Side chains at the interface of a RecX minibinder

The starting design is a 93-residue minibinder that lays its first helix across helices and loops of the regulatory protein RecX from Stappiaceae. Every structure and binding outcome here comes from computation, and none has been measured.

Target sequence: MADDGAQDHPASARTDGRSDVRPASAGPAGGKAQRRAPRIPTEERLTRQALAYLERYATSLANLRLVLERKVSRAARHHGTDASVYAPMIETVLDKCSRSGLVNDQTFAETKLASLRRKGASTRKIAAQLGAKGVARQMIDAVLDQDETSDASAARRFAQRRRLGQWRKGHQDESPETRRDKDRKDMAAMCRAGHSISAARAALQYVEGMEE

Starting binder sequence: GYRKFPPKPGYTPEQQEQSDRERLEFLRAALQIKIKRSIAPWLDANPGEAPDPAEILRILRKNFPKPYNFFPYAEVIYYLNKFVAEAEAARRA

Here is the predicted structure of the unmutated complex.
């Protein structure tokens, strides 16, 4: 599988880096040997929780809202209170994070887009990844409109990084049968990564200097 | 020594003092996160090098245009040195 994609999904999973001293968080961890009872939400406590999350993950404002909403809901269930009472508190914390520049959706989207393009991600893959991380559609469209990388060049970079097509080690020495089989596998990998058939075919058959 | 926070209307002096402490605590924590995010790619690209504080401030301004400058320069350098040392220690482990 050539689609290793981004593993950085703060809303759905922890980073792959191991950390053995983490309190309970939105990301899954190993089993729970011991739990702390959640305390009644206060602005100060929720702010510390937001900062702890942001220390580990860059994220969008919408995703941070979901993280804080989950923490508040867990506390409200434990204490038998209505979680909606804390919505203004959540908005206050989000506003602090936004105004301080600690969370900025445009900066997050631009940084994530640049990282994905360095890996050869297609426009389709980038839009999906930013959407999964809570970036609004209008923002996704805006950052893609300003992006200078074409899908054709992204497909070539993907093939180069994954050593597909002409970039395969030993490509020059492949028999016709071997080349057909490997090209078929490589085409499938390009399509799984979100590249169009035409961009993938061009990338796998691209030869530097032949187009003059 | 820090910059004064504007008074909030209607606050008692005790409420104002607590509000100022909380805001300062938040800004200091945010500063540390911004510094960590700013130096990590540089350290990965330049293993074994000590960062020039002016270079890191340039990177910080690029990545976080505001409010990077609330704190005295010496405090920013203190956190920079702390996180460089932490990154070097982690690399050797």
């Amino acid at each position: 599988m050539a689609d290793d994609g981004a593993q950085d999904h703060p809303a759905s999973a922890r980073t792959d880096g191991r950390s053995d001293v983490r309190p309970a968080s939105a990301g899954p961890a190993g089993g729970k040997a011991q739990r702390r009872a959640p305390r009644i939400p206060t602005e100060e406590r929720l702010t510390r929780q937001a900062l702890a999350y942001l220390e580990r993950y860059a994220t969008s404002l919408a995703n941070l809202r979901l993280v804080l909403e989950r923490k508040v809901s867990r506390a409200a269930r434990h204490h038998g209170t209505d979680a909606s009472v804390y919505a203004p508190m959540i908005e206050t914390v989000l506003d602090k994070c936004s105004r301080s520049g600690l969370v900025n959706d445009q900066t997050f989207a631009e940084t994530k887009l640049a990282s994905l393009r360095r890996k050869g991600a297609s426009t389709r893959k980038i839009a999906a990844q930013l959407g999964a991380k809570g970036v609004a559609r209008q923002m996704i469209d805006a950052v893609l409109d300003q992006d200078e990388t074409s899908d054709a060049s992204a497909a070539r970079r993907f093939a180069q990084r994954r050593r597909l097509g002409q970039w395969r080690k030993g490509h020059q020495d492949e028999s016709p049968e071997t080349r057909r089989d490997k090209d078929r596998k490589d085409m499938a990998a390009m399509c799984r990564a979100g590249h169009s058939i035409s961009a993938a075919r061009a990338a796998l058959q691209y030869v530097e200097g032949m187009e003059e | 020594g820090y910059r004064k926070f504007p008074p909030k209307p209607g606050y008692t002096p005790e409420q104002q003092e607590q509000s100022d402490r909380e805001r300062l605590e938040f800004l200091r924590a945010a500063l540390q996160i911004k510094i960590k995010r700013s130096i990590a790619p540089w350290l990965d690209a330049n293993p074994g090098e000590a960062p020039d504080p002016a270079e890191i401030l340039r990177i910080l301004r690029k990545n976080f245009p505001k409010p990077y400058n609330f704190f005295p320069y010496a405090e920013v350098i203190y956190y920079l040195n702390k996180f460089v040392a932490e990154a070097e220690a982690a690399r050797r482990a």

Along that first helix, the binder's F26 sits among target T47, L51, K96, C97 and S100, while its I33 meets target L51, L54, E55 and L102. Binder K36 forms a salt bridge with target E55, and binder K34 and R37 hydrogen-bond to the target's backbone. Each variant is compared with the baseline, the best design so far.

The first variant combines P6->R and P67->L, and its predicted affinity stays level with the baseline. Binder position 6, in a loop, has no lasting contact with the target either way. In the third helix, the leucine only grazes target S100, where the proline rested. The pose shifts and trades some backbone hydrogen bonds for others, and neither replacement is kept.

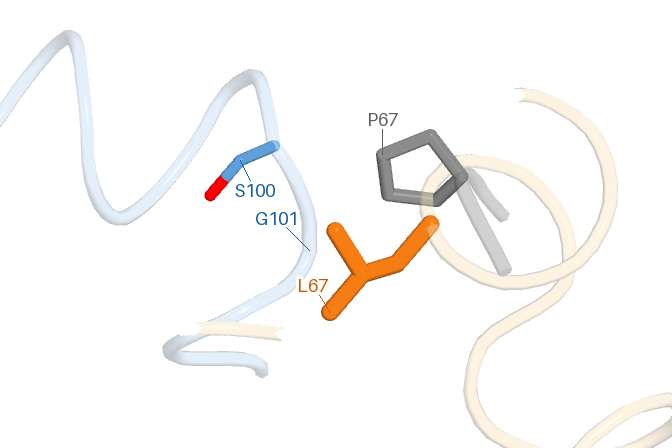
P67->L beside target S100 and G101, with the old side chain gray, the new one orange and the target's residues blue. Each close-up shows one of several predicted models, with close polar atoms joined by dashes; a bond that most other predictions lack is treated as absent in the text.

F26->D together with I33->T is expected to weaken the complex greatly. The binder can no longer be placed reliably, so there are no new contacts to read. Both original side chains lie against target L51 and its neighbours, and a charged aspartate and a small polar threonine probably cover that greasy surface poorly.

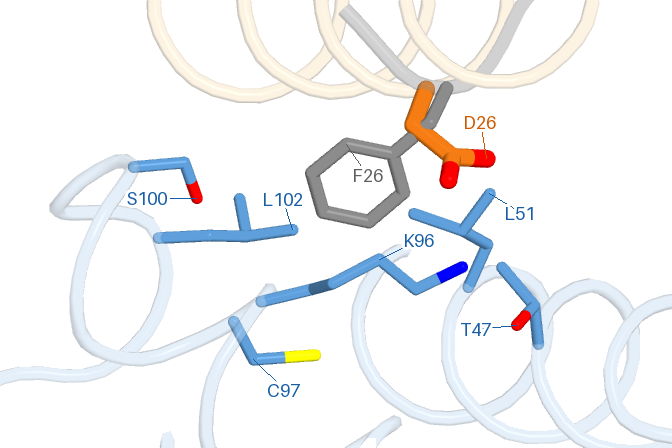
F26->D laid onto the baseline pose, among target T47, L51, K96 and C97.

With I33->N alone, modelled binding deteriorates. The isoleucine's contacts with the target's leucines give way to a hydrogen bond with target T107, in a different pose. Asparagine is not much smaller than isoleucine, which suggests that this site needs hydrocarbon and that the new bond is poor compensation.

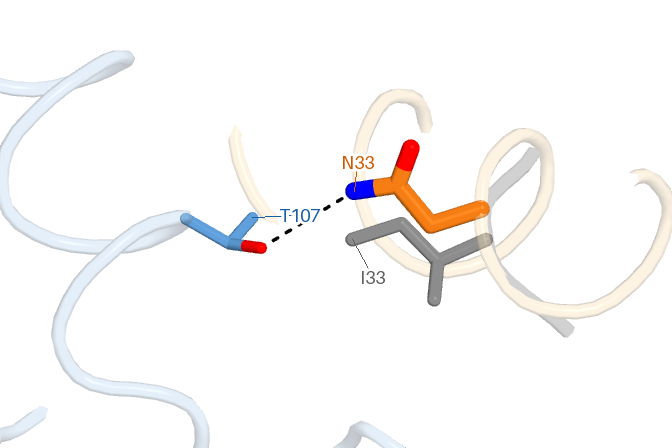
I33->N near target T107, with the old binder laid onto the new pose.

If F26->Q and I33->Q are made, the binder is predicted to bind far worse. No dependable arrangement of the complex emerges. Glutamine has reach, but it ends in an amide that prefers water or a hydrogen-bond partner, and the target's leucine side chains offer neither. Length alone seems insufficient at this pair of positions.

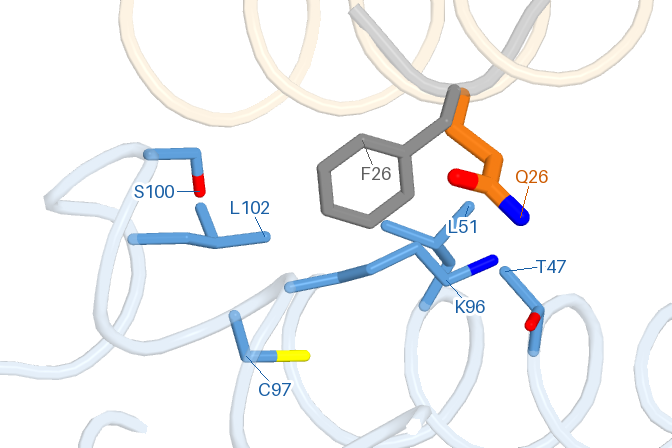
F26->Q laid onto the baseline pose, with target T47, L51, C97 and S100 around it.

For A29->L with K36->T, computed affinity falls below the baseline. The binder adopts a different pose, in which its L29 still touches target L51, as the alanine did, but its T36 has no steady partner. Losing the salt bridge to target E55 is a plausible cause, though the added bulk at position 29 could also be responsible.

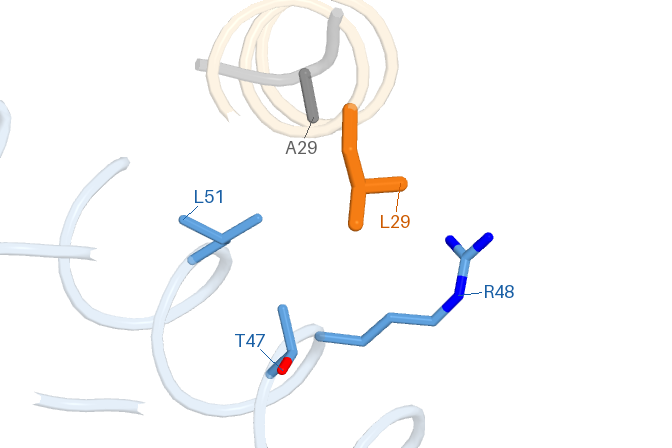
A29->L beside target T47, R48 and L51.

R37->I is expected to leave the strength of the complex about the same. The arginine bonds to the backbone of target L54, Y57 and L102 and leans on target A58, whereas the isoleucine just brushes target L54. A shift in pose brings binder F64 against target T107, which may offset the loss, or those hydrogen bonds may simply be worth little. The starting design remains the baseline.

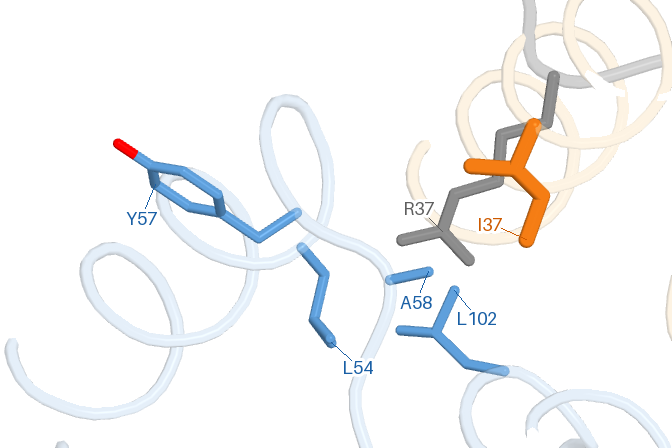
R37->I with target L54, Y57, A58 and L102.

With F26->H and R37->E, predicted binding deteriorates sharply, and the binder's position becomes uncertain. Histidine keeps a ring, but a smaller, more polar one, and glutamate cannot donate arginine's hydrogen bonds. Since the arginine was just removed at no apparent cost, suspicion falls on position 26, although a negative charge at 37 could do its own harm.

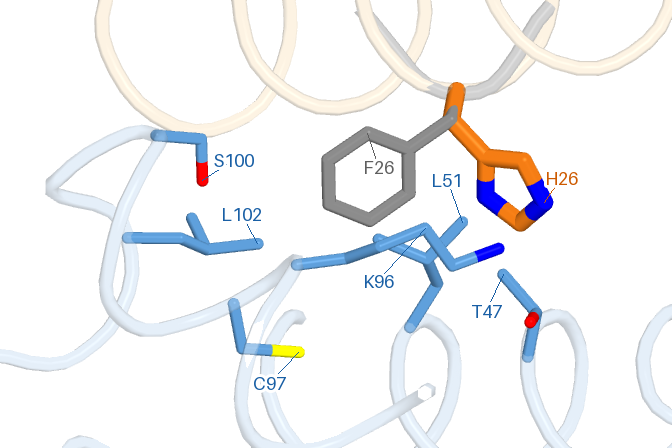
F26->H laid onto the baseline pose, near target T47, L51, K96 and C97.

If K34->A is made, the binder is predicted to bind far better. The lysine's hydrogen bond to the backbone of target S100 disappears, and the alanine makes only glancing contact with target L102. The pose shifts, bringing binder L27 against target S100 and binder K36 more snugly against target E55. Binder R37 now rests on target Y57 instead of bonding to its backbone, and binder A29 leaves target L51. A likely reading is that the long, charged lysine kept the helix from settling, while alanine is compact and suits a helix well. This variant becomes the baseline.

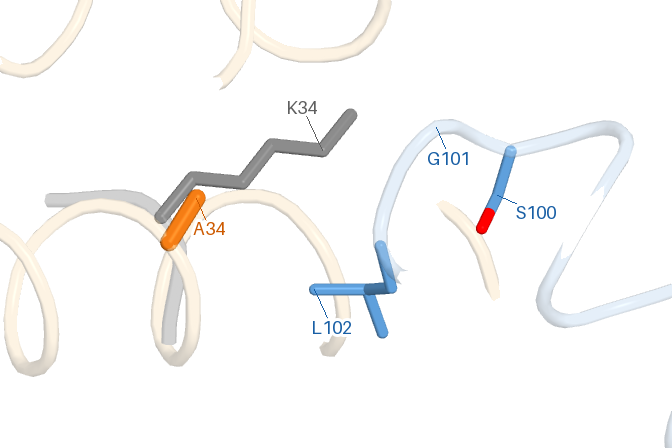
K34->A beside target S100, G101 and L102.

For F26->T with F64->V, computed affinity drops far below the new baseline, and no trustworthy pose is found. Binder F64, in a loop, had been lying against target L102. Both replacements exchange a broad aromatic ring for a short branched side chain, probably leaving hydrophobic surface uncovered, but their shares of the loss cannot be separated.

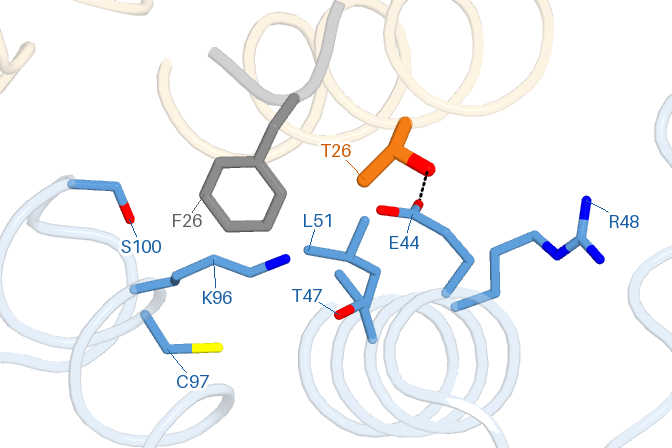
F26->T among target residues including T47, L51, K96 and C97.

R37->Q together with P67->L is expected to strengthen the complex. The glutamine keeps the hydrogen bond to the backbone of target L54 and the contact with target A58, without arginine's charge. The leucine settles against target S100 and L102, where the proline only skimmed S100 and G101. Binder P41 also gains contact with target T111, while binder L27, K36 and K66 lose some packing. P67->L brought no gain alongside P6->R, so the benefit may come from the glutamine, the pairing or the pose that followed K34->A. Both replacements join the baseline.

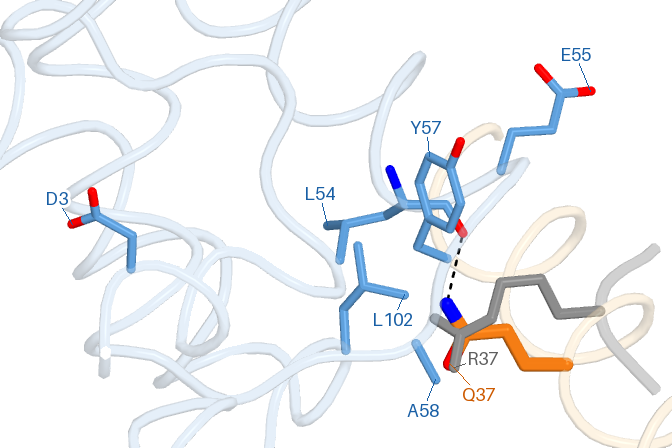
R37->Q with target L54, E55, Y57 and A58 nearby.

With G1->R, modelled binding holds steady. The binder's first residue lies in a loop and has no persistent contact with the target as glycine or arginine, so the added charge appears to find no partner. The replacement is not carried forward.

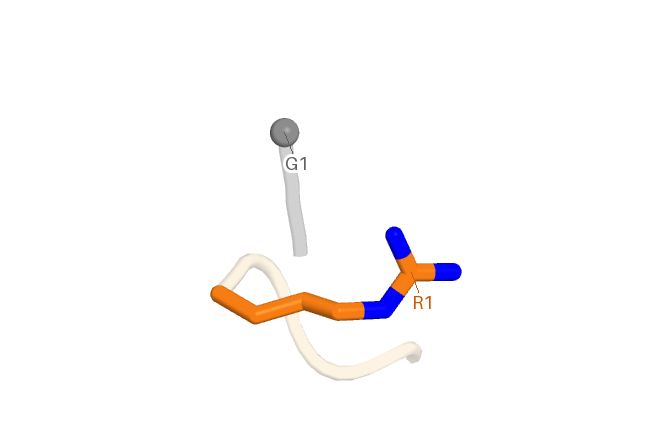
G1->R with the old binder laid onto the new pose and no target residue close enough to draw.

If A54->R is made, the binder is predicted to bind about equally well. This position in the binder's second helix engages the target neither before nor after, which probably explains why a much larger, charged side chain makes so little difference. The baseline keeps its alanine.

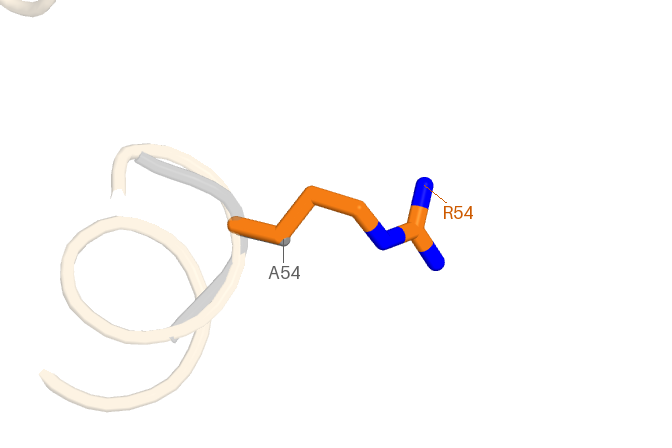
A54->R, with no target residue within drawing distance.

For R23->E, computed affinity is retained. Position 23 belongs to the binder's main contact helix, yet neither side chain holds on to the target. Even a charge reversal seems to be tolerated there, and the baseline stands.

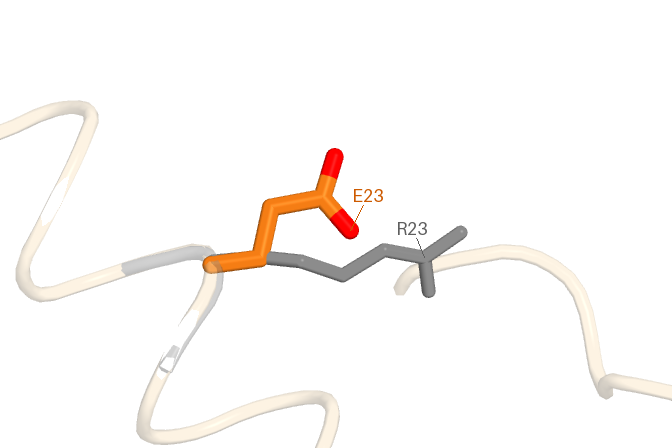
R23->E, with no target residue near enough to show.

I33->L with Q37->H is expected to leave the complex about as strong as before. The leucine meets the same target residues as the isoleucine, namely L51, L54, E55 and L102. The histidine reproduces the glutamine's bond to the backbone of target L54 and its contact with target A58. Each replacement appears to preserve the relevant chemistry, but neither is adopted.

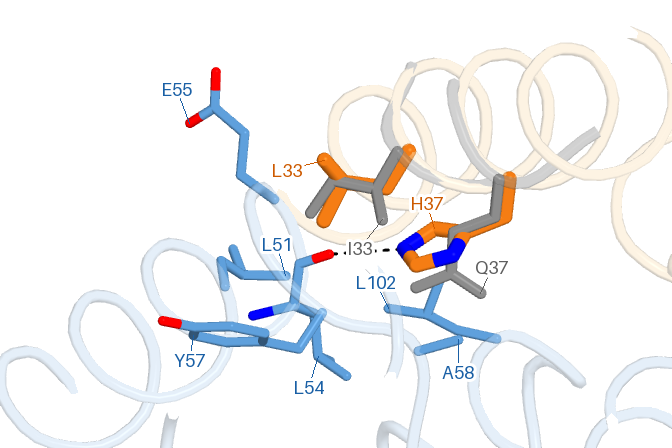
I33->L and Q37->H beside target L51, L54, E55, Y57, A58 and L102.

With Q15->E and A54->R, predicted binding is essentially unchanged. These positions, in the binder's first and second helices, lack stable target contacts with either the old or the new side chains. Charges added outside the interface again seem to matter little, and the baseline stays.

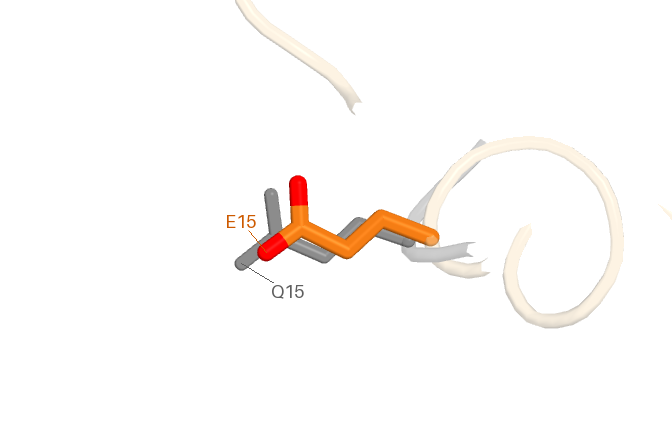
Q15->E, with no target residue close enough to appear.

If A34->D and F64->Q are made, the binder is predicted to bind worse. The aspartate lightly touches target G101 and L102, and the glutamine trades the ring's contact with target L102 for contact and a backbone hydrogen bond with target G101. Binder Q37 gains a bond to the backbone of target Y57, but binder N63 loses its packing against target T107, as do binder K66 and L67 against target S100. The new polar bonds apparently fail to repay the lost packing, though either replacement could be to blame.

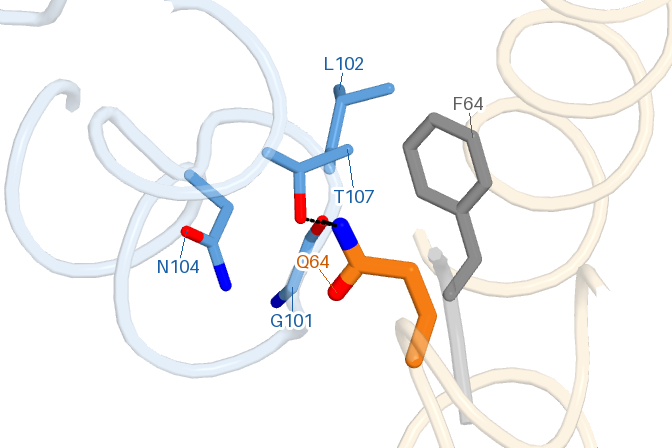
F64->Q near target G101, L102, N104 and T107.

For A34->D with L67->F, computed affinity is greatly diminished, and the binder has no reliable placement. The phenylalanine may be too bulky for the leucine's spot against target S100 and L102, and the aspartate would put a charge beside that same target leucine. Both variants carrying D34 fare badly, but neither tests it alone.

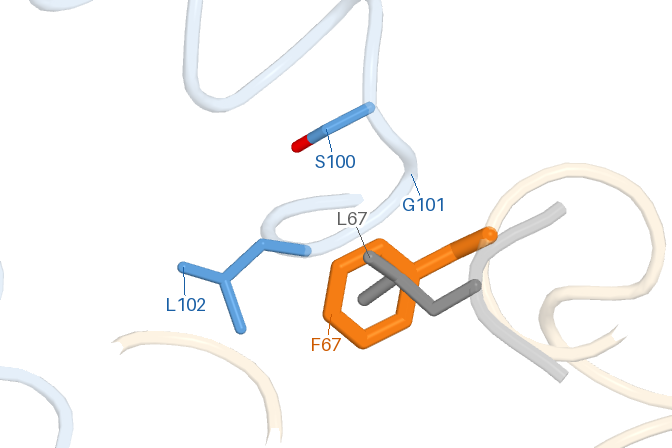
L67->F laid onto the baseline pose, beside target S100, G101 and L102.

The best design of the series carries K34->A, R37->Q and P67->L. It is predicted to bind far better than the start, and its interface is modelled with confidence.

Final binder sequence: GYRKFPPKPGYTPEQQEQSDRERLEFLRAALQIAIKQSIAPWLDANPGEAPDPAEILRILRKNFPKLYNFFPYAEVIYYLNKFVAEAEAARRA

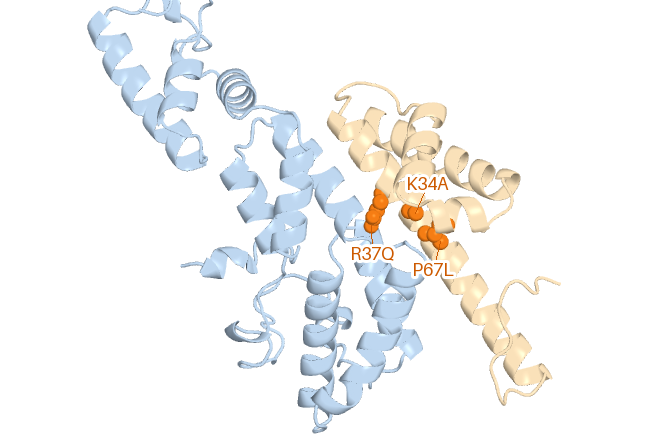
The whole final complex, with the target pale blue, the binder pale orange and the side chains that differ from the start as orange spheres.

The predictions favor a binder that covers target L51, L54 and L102 with hydrophobic side chains. That means isoleucine or leucine at binder position 33 and phenylalanine at 26, although F26 is only ever replaced alongside another residue. Binder A30, F64 and L67 add cover around target L102. At binder position 34, a small, neutral alanine is strongly preferred to lysine. Position 37 is more permissive, with glutamine or histidine able to bond to the backbone of target L54.

Around this core, the final model pairs binder K36 with target E55, binder D44 with target S115 and R118, and binder K66 with the backbone of target R99. The predictions argue against small or polar residues at binder positions 26 and 33 and, less firmly, against charge at 34, losing the salt bridge at 36 or the ring at 64, and extra bulk at 67. Changing charges at positions that do not touch the target brings no predicted benefit.